Antibody variants against a Streptomyces STAS domain-containing protein

The target, a STAS domain-containing protein from an unclassified Streptomyces: MTLPPLNIYRHDRGTRALITLAGDIGPATAPLVRDALERCLHDGIVTIDVDLTALGHCDGTGTDVFVDASQHATAAHASLRLHHPSPQTARLLAHTGSAPLLLGPPSAPVPPSLLHDLHTAAPPPSPQ

The starting antibody Fv: VH: QITLKESGPTLVKPTQTLTLTCTVSGFSLTDYSVHWIRQPPGKALEWLGVIYDNGKTNYNAAFMSRLTITKDNSKNQVVLTMNNMDPVDTATYYCARTEYDGPEFDYWGQGTLVTVSS VL: DIQMTQSPSSLSASVGDRVTITCKASQDISFLLAWYQQKPGKAPKLLIYDANTRQTGVPDRFSGSGYGTDFTFTISSLQPEDIATYFCQQSWELSRTFGQGTKLEIK

The predicted pose of the binder on its target:
């Protein structure tokens, strides 16, 4: 097996974790994402935010990982939320009705401090 | 060439069960989801439900008690079964596909008008 | 269910006119909105998805914009073959909902 084309970065702030994904999610890399999200819960993180700004391709195995992780977070009295999905990733989530669960209500405010944390070394691409 | 075609009865009596078949060509049901959508005369389209590439289904809550969607991947067929038909169910029934990783409802069948009356 | 409200219900315009149709969602749906054209007796045809992306093969005169609850569909220069009903559809929720449609006629 070649090395998976995915980098996972984790930055903690108290009981909050920011997970940044860069690359692609498919059958070879989805287990890596699953393990990273489950490790957050084992470490006592109660708020997991996933930054998808640098995520490229995501398939059904990737969306399954996010749905499963959301269910496990809920069972652990934690929350998981995805941010900045590509149009393709958002459509995948919407196909199965997972968009409200994983992206939250679109009108729900994101705390200003979290927005600054999500914009680390490089700002996300502008929609324009 | 991508096509979808609805077939089945055009006249159904109240209380009877409607069965419609969507026959697809130019794509595989193991790779795409198929939805059923209807349009009552002069009214907005109504989404009924979906069968996914993996065979799982989801239904509009308003119809889920009397609606079943099944498929046969080898026959390229998706089947809608709707129990206890009523005159308010008179509509043109469409099947449409969802492109995996792409736009939703990119190809539609021509539709079939189903009239529910005595 | 998310209600999709279109304006206007009908519209008459001349060939060459700029035509604008609006769609309002009862709650925020992000960019998950599509626009369809339906000619009499025909199935709907997808024109725009993700609020502003043209489907393959759709002429440049068709465009969309918007985010959240307020969306706009525009025909930059109306052509005779554009006579149809146009409607929006949200895909934010599992239960997809459609606008009631805007009937477009040529003067």
């Amino acid at each position: 097996m070649t090395l998976p084309p995915l980098n996972i970065y984790r930055h903690d702030r108290g009981t909050r974790a920011l997970i940044t994904l860069a690359g692609d999610i498919g059958p070879a890399t989805a287990p890596l994402v699953r393990d990273a999200l489950e490790r957050c819960l084992h470490d006592g993180i109660v708020t997991i935010d996933v930054d998808l700004t640098a995520l490229g391709h995501c398939d059904g195995t990737g969306t399954d990982v996010f749905v499963d992780a959301s269910q496990h977070a809920t069972a652990a009295h934690a929350s998981l939320r995805l941010h900045h999905p590509s149009p393709q990733t958002a459509r995948l989530l919407a196909h199965t009705g997972s968009a409200p669960l994983l992206l939250g209500p679109p009108s729900a405010p994101v705390p200003p401090s979290l927005l600054h944390d999500l914009h680390t070394a490089a700002p996300p691409p502008s929609p324009q | 060439q991508i096509t979808l075609k609805e077939s089945g009865p055009t006249l159904v009596k109240p209380t009877q069960t409607l069965t419609l078949t969507c026959t697809v060509s130019g794509f595989s049901l193991t790779d795409y989801s198929v939805h059923w959508i209807r349009q009552p005369p002069g009214k907005a389209l109504e989404w009924l439900g979906v069968i996914y590439d993996n065979g799982k289904t989801n239904y509009n809550a308003a119809f889920m008690s009397r609606l079943t969607i099944t498929k046969d991947n080898s026959k390229n067929q998706v089947v809608l079964t709707m129990n206890n038909m009523d005159p308010v169910d008179t509509a043109t029934y469409y099947c449409a596909r969802t492109e995996y990783d792409g736009p939703e409802f990119d190809y539609w069948g021509q539709g079939t008008l189903v009239t529910v009356s005595s | 269910d998310i209600q999709m409200t279109q304006s206007p219900s009908s519209l008459s315009a001349s060939v060459g006119d700029r035509v604008t149709i609006t769609c309002k969602a009862s709650q925020d749906i992000s960019f998950l909105l599509a626009w369809y054209q339906q000619k009499p007796g025909k199935a709907p045809k997808l024109l725009i998805y993700d609020a502003n992306t043209r489907q393959t093969g759709v002429p440049d005169r068709f465009s969309g914009s918007g985010y959240g609850t307020d969306f706009t569909f525009t025909i930059s220069s109306l052509q005779p073959e554009d006579i149809a009903t146009y409607f929006c559809q949200q895909s934010w929720e599992l239960s997809r909902t459609f606008g009631q449609g805007t009937k477009l006629e040529i003067k």

The site spans the target's mostly helical stretch from Pro87 to Leu103, along with nearby loop residues such as Pro106. Antibody residues carry H: for the heavy chain or L: for the light, target residues have no prefix, and numbering is sequential along each chain. All structures and outcomes here are computed, and none is measured in a laboratory. Each mutant is made from and compared with the incumbent, the best design so far.

Problem: L:Arg96, in CDR-L3, hydrogen-bonds to the backbone of Ala94. What does the replacement L:R96L do?

Solution: Computed binding goes down, and the mutant cannot be placed reliably on the target. Leucine's side chain has no hydrogen-bond donor, so losing the link to Ala94 is the likely cause.

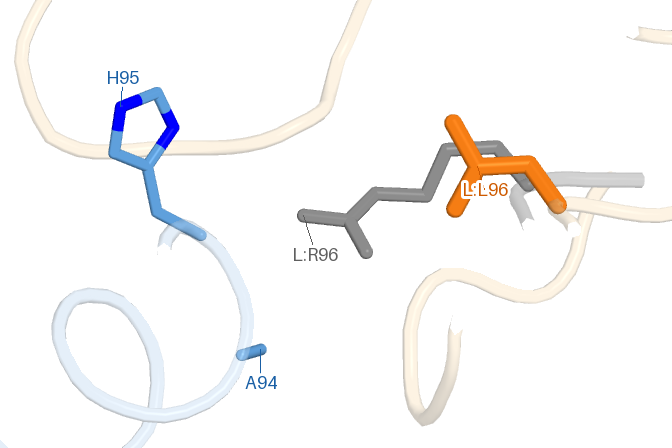
L:R96L beside Ala94 and His95, with the old side chain gray, the new one orange and target residues blue. Throughout, dashed lines are the polar contacts of just the one model drawn; the text follows the consensus of the predictions, so the two can differ.

Problem: L:Leu32, in CDR-L1, grazes Ala90, Arg91 and Ala94. How does L:L32K fare?

Solution: It is disfavored by the calculation, which finds no dependable pose. A positive charge may be unwelcome so close to Arg91.

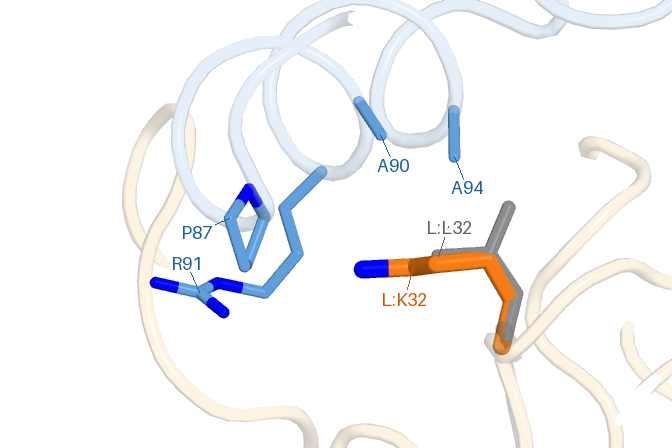
L:L32K, laid onto the incumbent's pose, near Pro87, Ala90, Arg91 and Ala94.

Problem: H:Tyr52, in CDR-H2, lies against His95 and Thr96 and hydrogen-bonds to the His95 backbone. What follows from H:Y52H?

Solution: The replacement is predicted to weaken binding, and the new contacts are uncertain. Histidine is aromatic and polar, but probably too short to reach the backbone as tyrosine does.

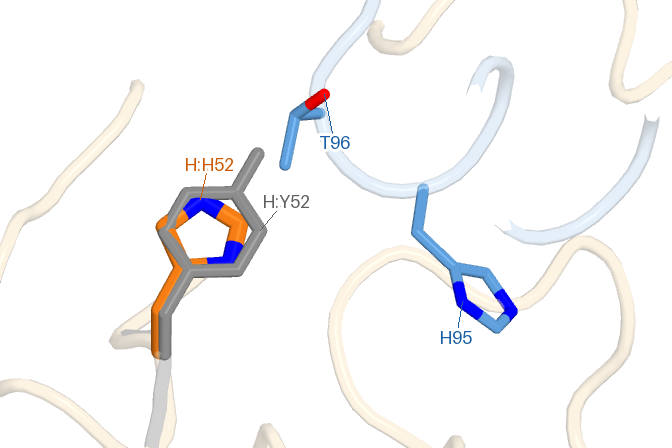
H:Y52H, laid onto the incumbent's pose, with His95 and Thr96.

Problem: What if H:Y52W gives that same position beside His95 and Thr96 a larger ring system?

Solution: Computed binding drops, with no clear pose. Tryptophan lacks tyrosine's hydroxyl and may be too broad for the space.

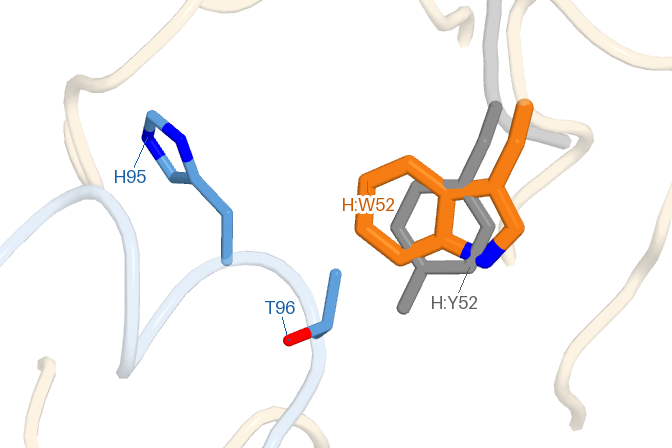
H:Y52W, laid onto the incumbent's pose, with His95 and Thr96.

Problem: H:Asn58, in CDR-H2, only just reaches Thr96. What is the effect of H:N58R?

Solution: It is predicted to boost binding greatly, and this mutant becomes the incumbent. H:Arg58 hydrogen-bonds to the Thr96 backbone, while L:Ser30 gains contact with Pro106. Arginine's length probably lets it donate to a carbonyl beyond asparagine's reach.

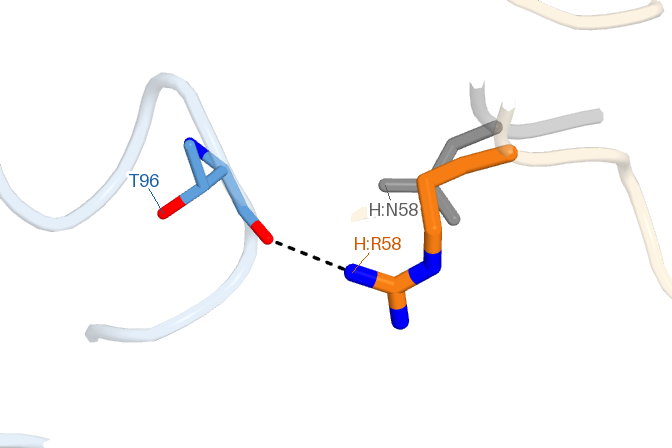
H:N58R beside Thr96.

Problem: H:Pro103, in CDR-H3, makes glancing contact with Arg91. What happens with H:P103Y?

Solution: The calculation strongly disfavors it and settles on no trustworthy arrangement. Proline may hold the loop in shape, or tyrosine may crowd the interface; the slight original contact does not explain the loss.

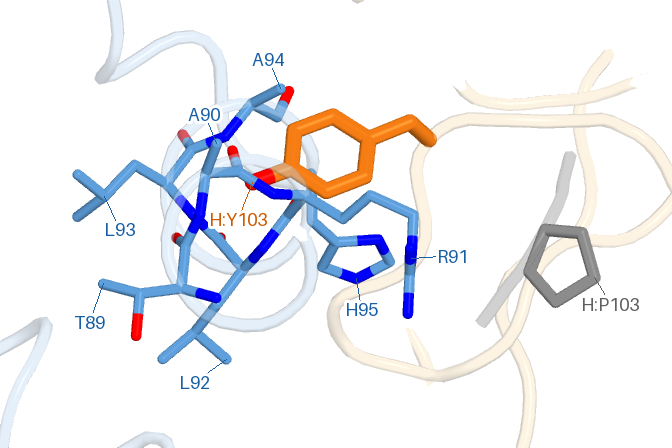
H:P103Y, laid onto the incumbent's pose, along Thr89 to His95.

Problem: H:Tyr100, in CDR-H3, rests on Leu92 and His95, and its backbone hydrogen-bonds to His95. How does H:Y100N compare?

Solution: Computed binding goes up, so the incumbent now carries both H:N58R and H:Y100N. H:Asn100 touches His95 and hydrogen-bonds to it, although this position gives up Leu92 and L:Ser30 leaves Pro106. A compact amide may suit the polar histidine ring better than a bulky aromatic does.

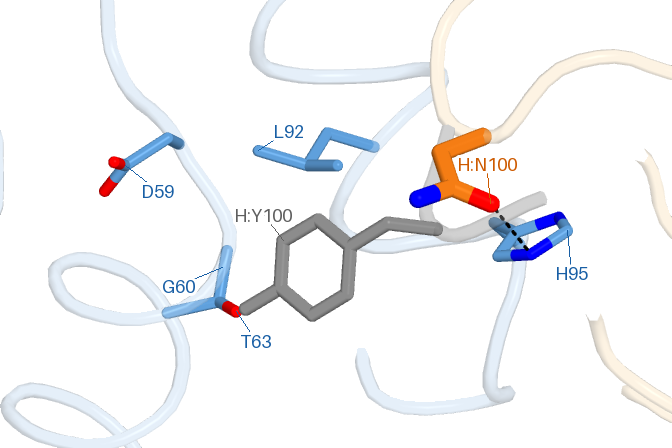
H:Y100N with Asp59, Gly60, Thr63, Leu92 and His95.

Problem: L:Ser30, in CDR-L1, now has no consistent target contact. What does L:S30T do?

Solution: Computed binding is essentially unchanged, and serine stays. Threonine finds no steady partner either. Elsewhere L:Leu32 settles against Ala90 and L:Asp28 loses Pro106, shifts that may offset each other.

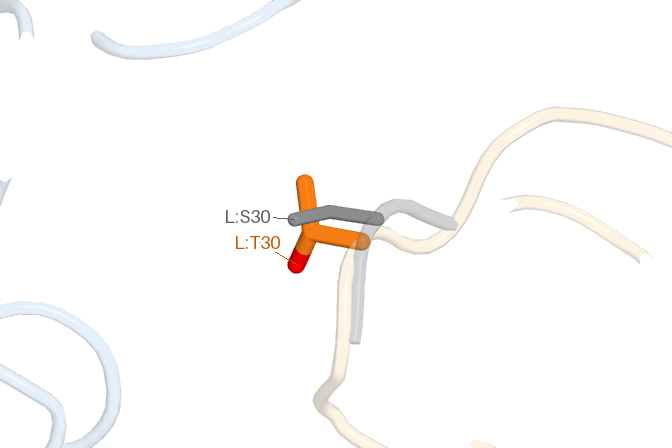
L:S30T, with no target residue close enough to draw.

Problem: L:Trp92, in CDR-L3, covers Ala99, Pro100, Leu103 and Gly104. What comes of L:W92L?

Solution: Binding is predicted to diminish sharply, and no reliable pose emerges. Leucine is also hydrophobic, but presumably cannot span this nonpolar patch as the broad, flat indole does.

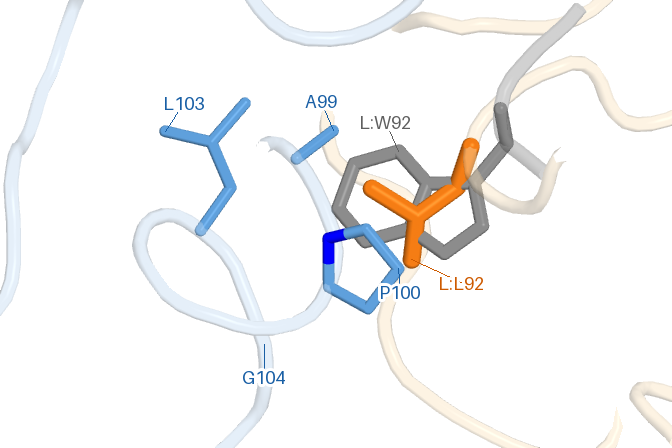
L:W92L with Ala99, Pro100, Leu103 and Gly104.

Problem: H:Glu99, in CDR-H3, brushes His95. How does the interface respond to H:E99L?

Solution: Computed binding falls steeply. Leucine merely skims Arg91, and the surrounding contacts rearrange: the H:Gly102 backbone hydrogen-bonds to His95, H:Pro103 meets Ala94, and H:Glu104 forms a salt bridge with Arg91. Meanwhile His95 loses its hydrogen bonds with H:Ser33 and H:Asn100, and its packing with the latter. Glutamate may therefore act indirectly, supporting a loop shape that holds His95.

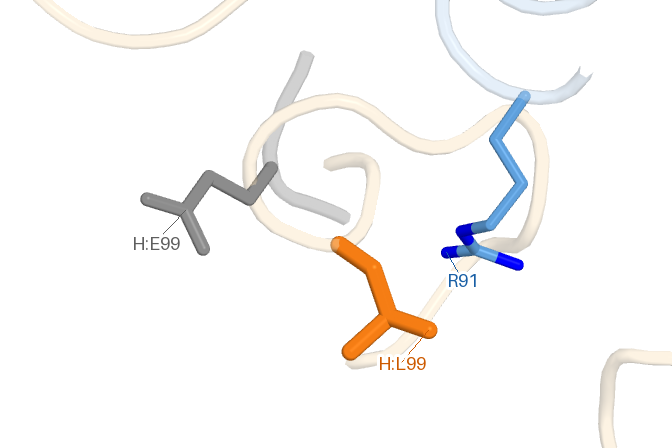
H:E99L near Arg91.

Problem: L:Asp50, in CDR-L2, sits against Arg91 and forms a salt bridge with it. What does L:D50Q bring?

Solution: This mutant is heavily disfavored by the calculation, and its placement is uncertain. Glutamine can hydrogen-bond but is neutral, which suggests that charge pairing with Arg91 matters.

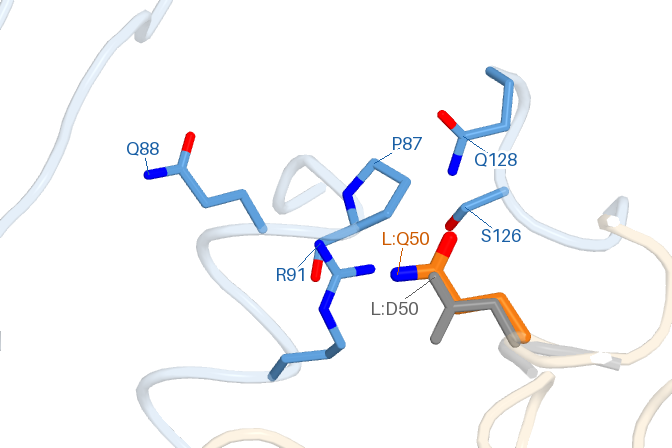
L:D50Q, laid onto the incumbent's pose, with Pro87, Gln88, Arg91, Ser126 and Gln128.

Problem: H:Arg58 hydrogen-bonds to the Thr96 backbone. How does H:R58H fare?

Solution: It is predicted to weaken binding greatly, leaving no well-defined pose. Histidine, like the original asparagine, is probably too short to make that bond.

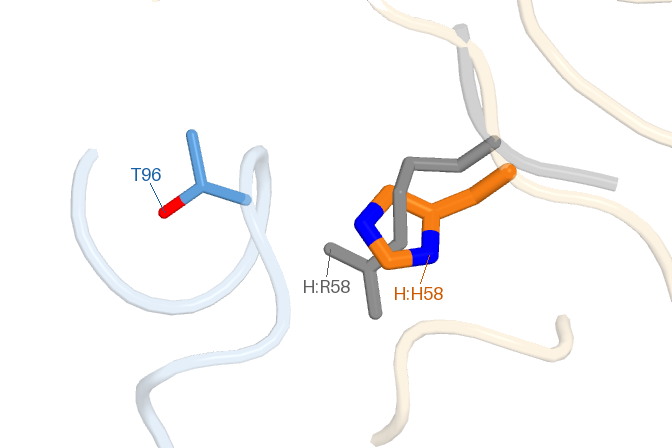
H:R58H beside Thr96.

Problem: H:Tyr52 still contacts His95 and Thr96 and bonds to the His95 backbone. What is the result of H:Y52I?

Solution: Computed binding goes far down, and the new contacts cannot be assigned. Branched isoleucine offers neither ring nor hydroxyl. Together with the histidine and tryptophan mutants, this suggests that the position needs tyrosine's particular shape and hydrogen-bonding reach.

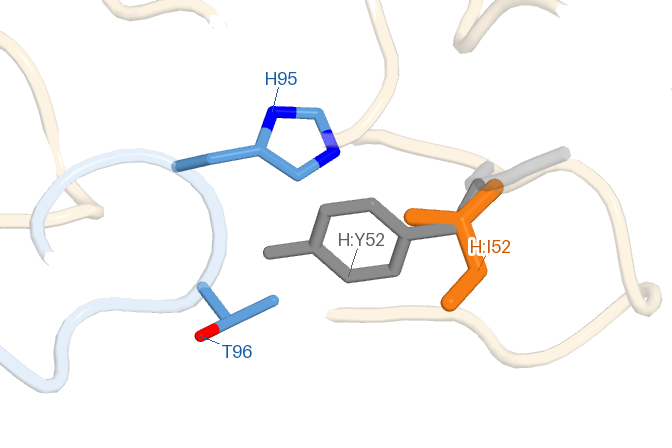
H:Y52I, laid onto the incumbent's pose, with His95 and Thr96.

Problem: L:Phe31, in CDR-L1, nestles against Pro87, Ala90 and Ser126. What changes with L:F31I?

Solution: The calculation disfavors it. Isoleucine keeps only Pro87, although L:Ser30 picks up Pro106 and L:Leu32 picks up Ala90. The phenyl ring seems to bridge helix and loop in a way those gains cannot replace.

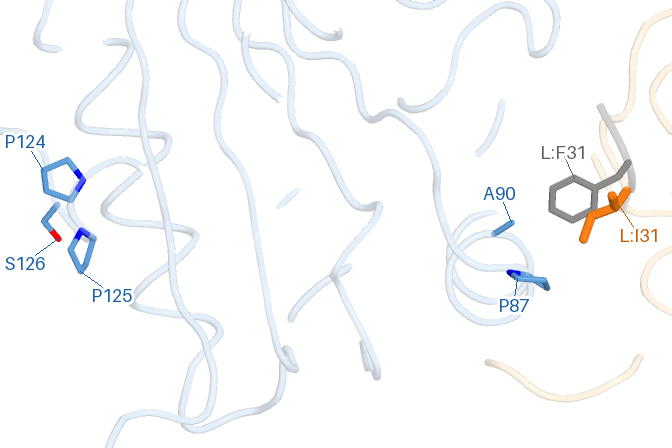
L:F31I with Pro87, Ala90, Pro124, Pro125 and Ser126.

Problem: L:Leu32 lightly touches Arg91 and Ala94 in the incumbent. What happens when L:L32E puts an acid there?

Solution: The replacement is predicted to diminish binding severely, and no credible pose results, despite the positive Arg91 nearby. Since lysine also loses here, the likely cost is partly burying a charge of either sign.

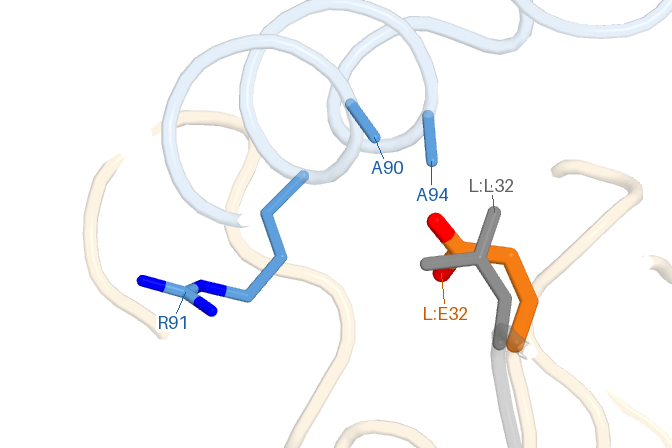
L:L32E, laid onto the incumbent's pose, with Ala90, Arg91 and Ala94.

The best design overall carries H:N58R and H:Y100N. The calculation strongly favors it over the start, and its interface is predicted with moderate confidence.

Its sequence: VH: QITLKESGPTLVKPTQTLTLTCTVSGFSLTDYSVHWIRQPPGKALEWLGVIYDNGKTRYNAAFMSRLTITKDNSKNQVVLTMNNMDPVDTATYYCARTENDGPEFDYWGQGTLVTVSS VL: DIQMTQSPSSLSASVGDRVTITCKASQDISFLLAWYQQKPGKAPKLLIYDANTRQTGVPDRFSGSGYGTDFTFTISSLQPEDIATYFCQQSWELSRTFGQGTKLEIK

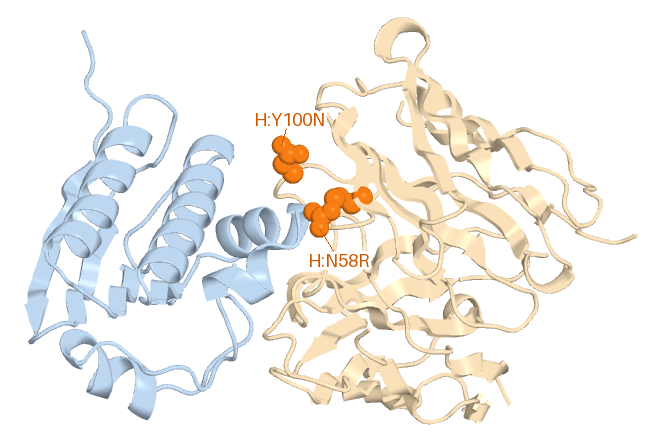
The whole final complex, with the target pale blue, the antibody pale orange and the side chains changed by H:N58R and H:Y100N as orange spheres.

The predictions favor a binder that surrounds Ala94, His95 and Thr96 with hydrogen bonds. Long donors at L:Arg96 and H:Arg58 and the phenol of H:Tyr52 reach the target's backbone, while the small, polar H:Ser33 and H:Asn100 engage His95. Arg91 calls for a negative partner at L:Asp50 and also bonds to the backbone of H:Asp101, a position left untested. The flanking patches favor aromatics, with L:Trp92 over Ala99, Pro100, Leu103 and Gly104, and L:Phe31 against Pro87 and Ala90.

The same predictions argue against shortening the arginines, exchanging H:Tyr52 even for histidine or tryptophan, trading the aromatics for aliphatic side chains, neutralizing L:Asp50 or putting a charge in place of L:Leu32. They also favor keeping H:Glu99 and H:Pro103, which make little contact themselves but may shape CDR-H3.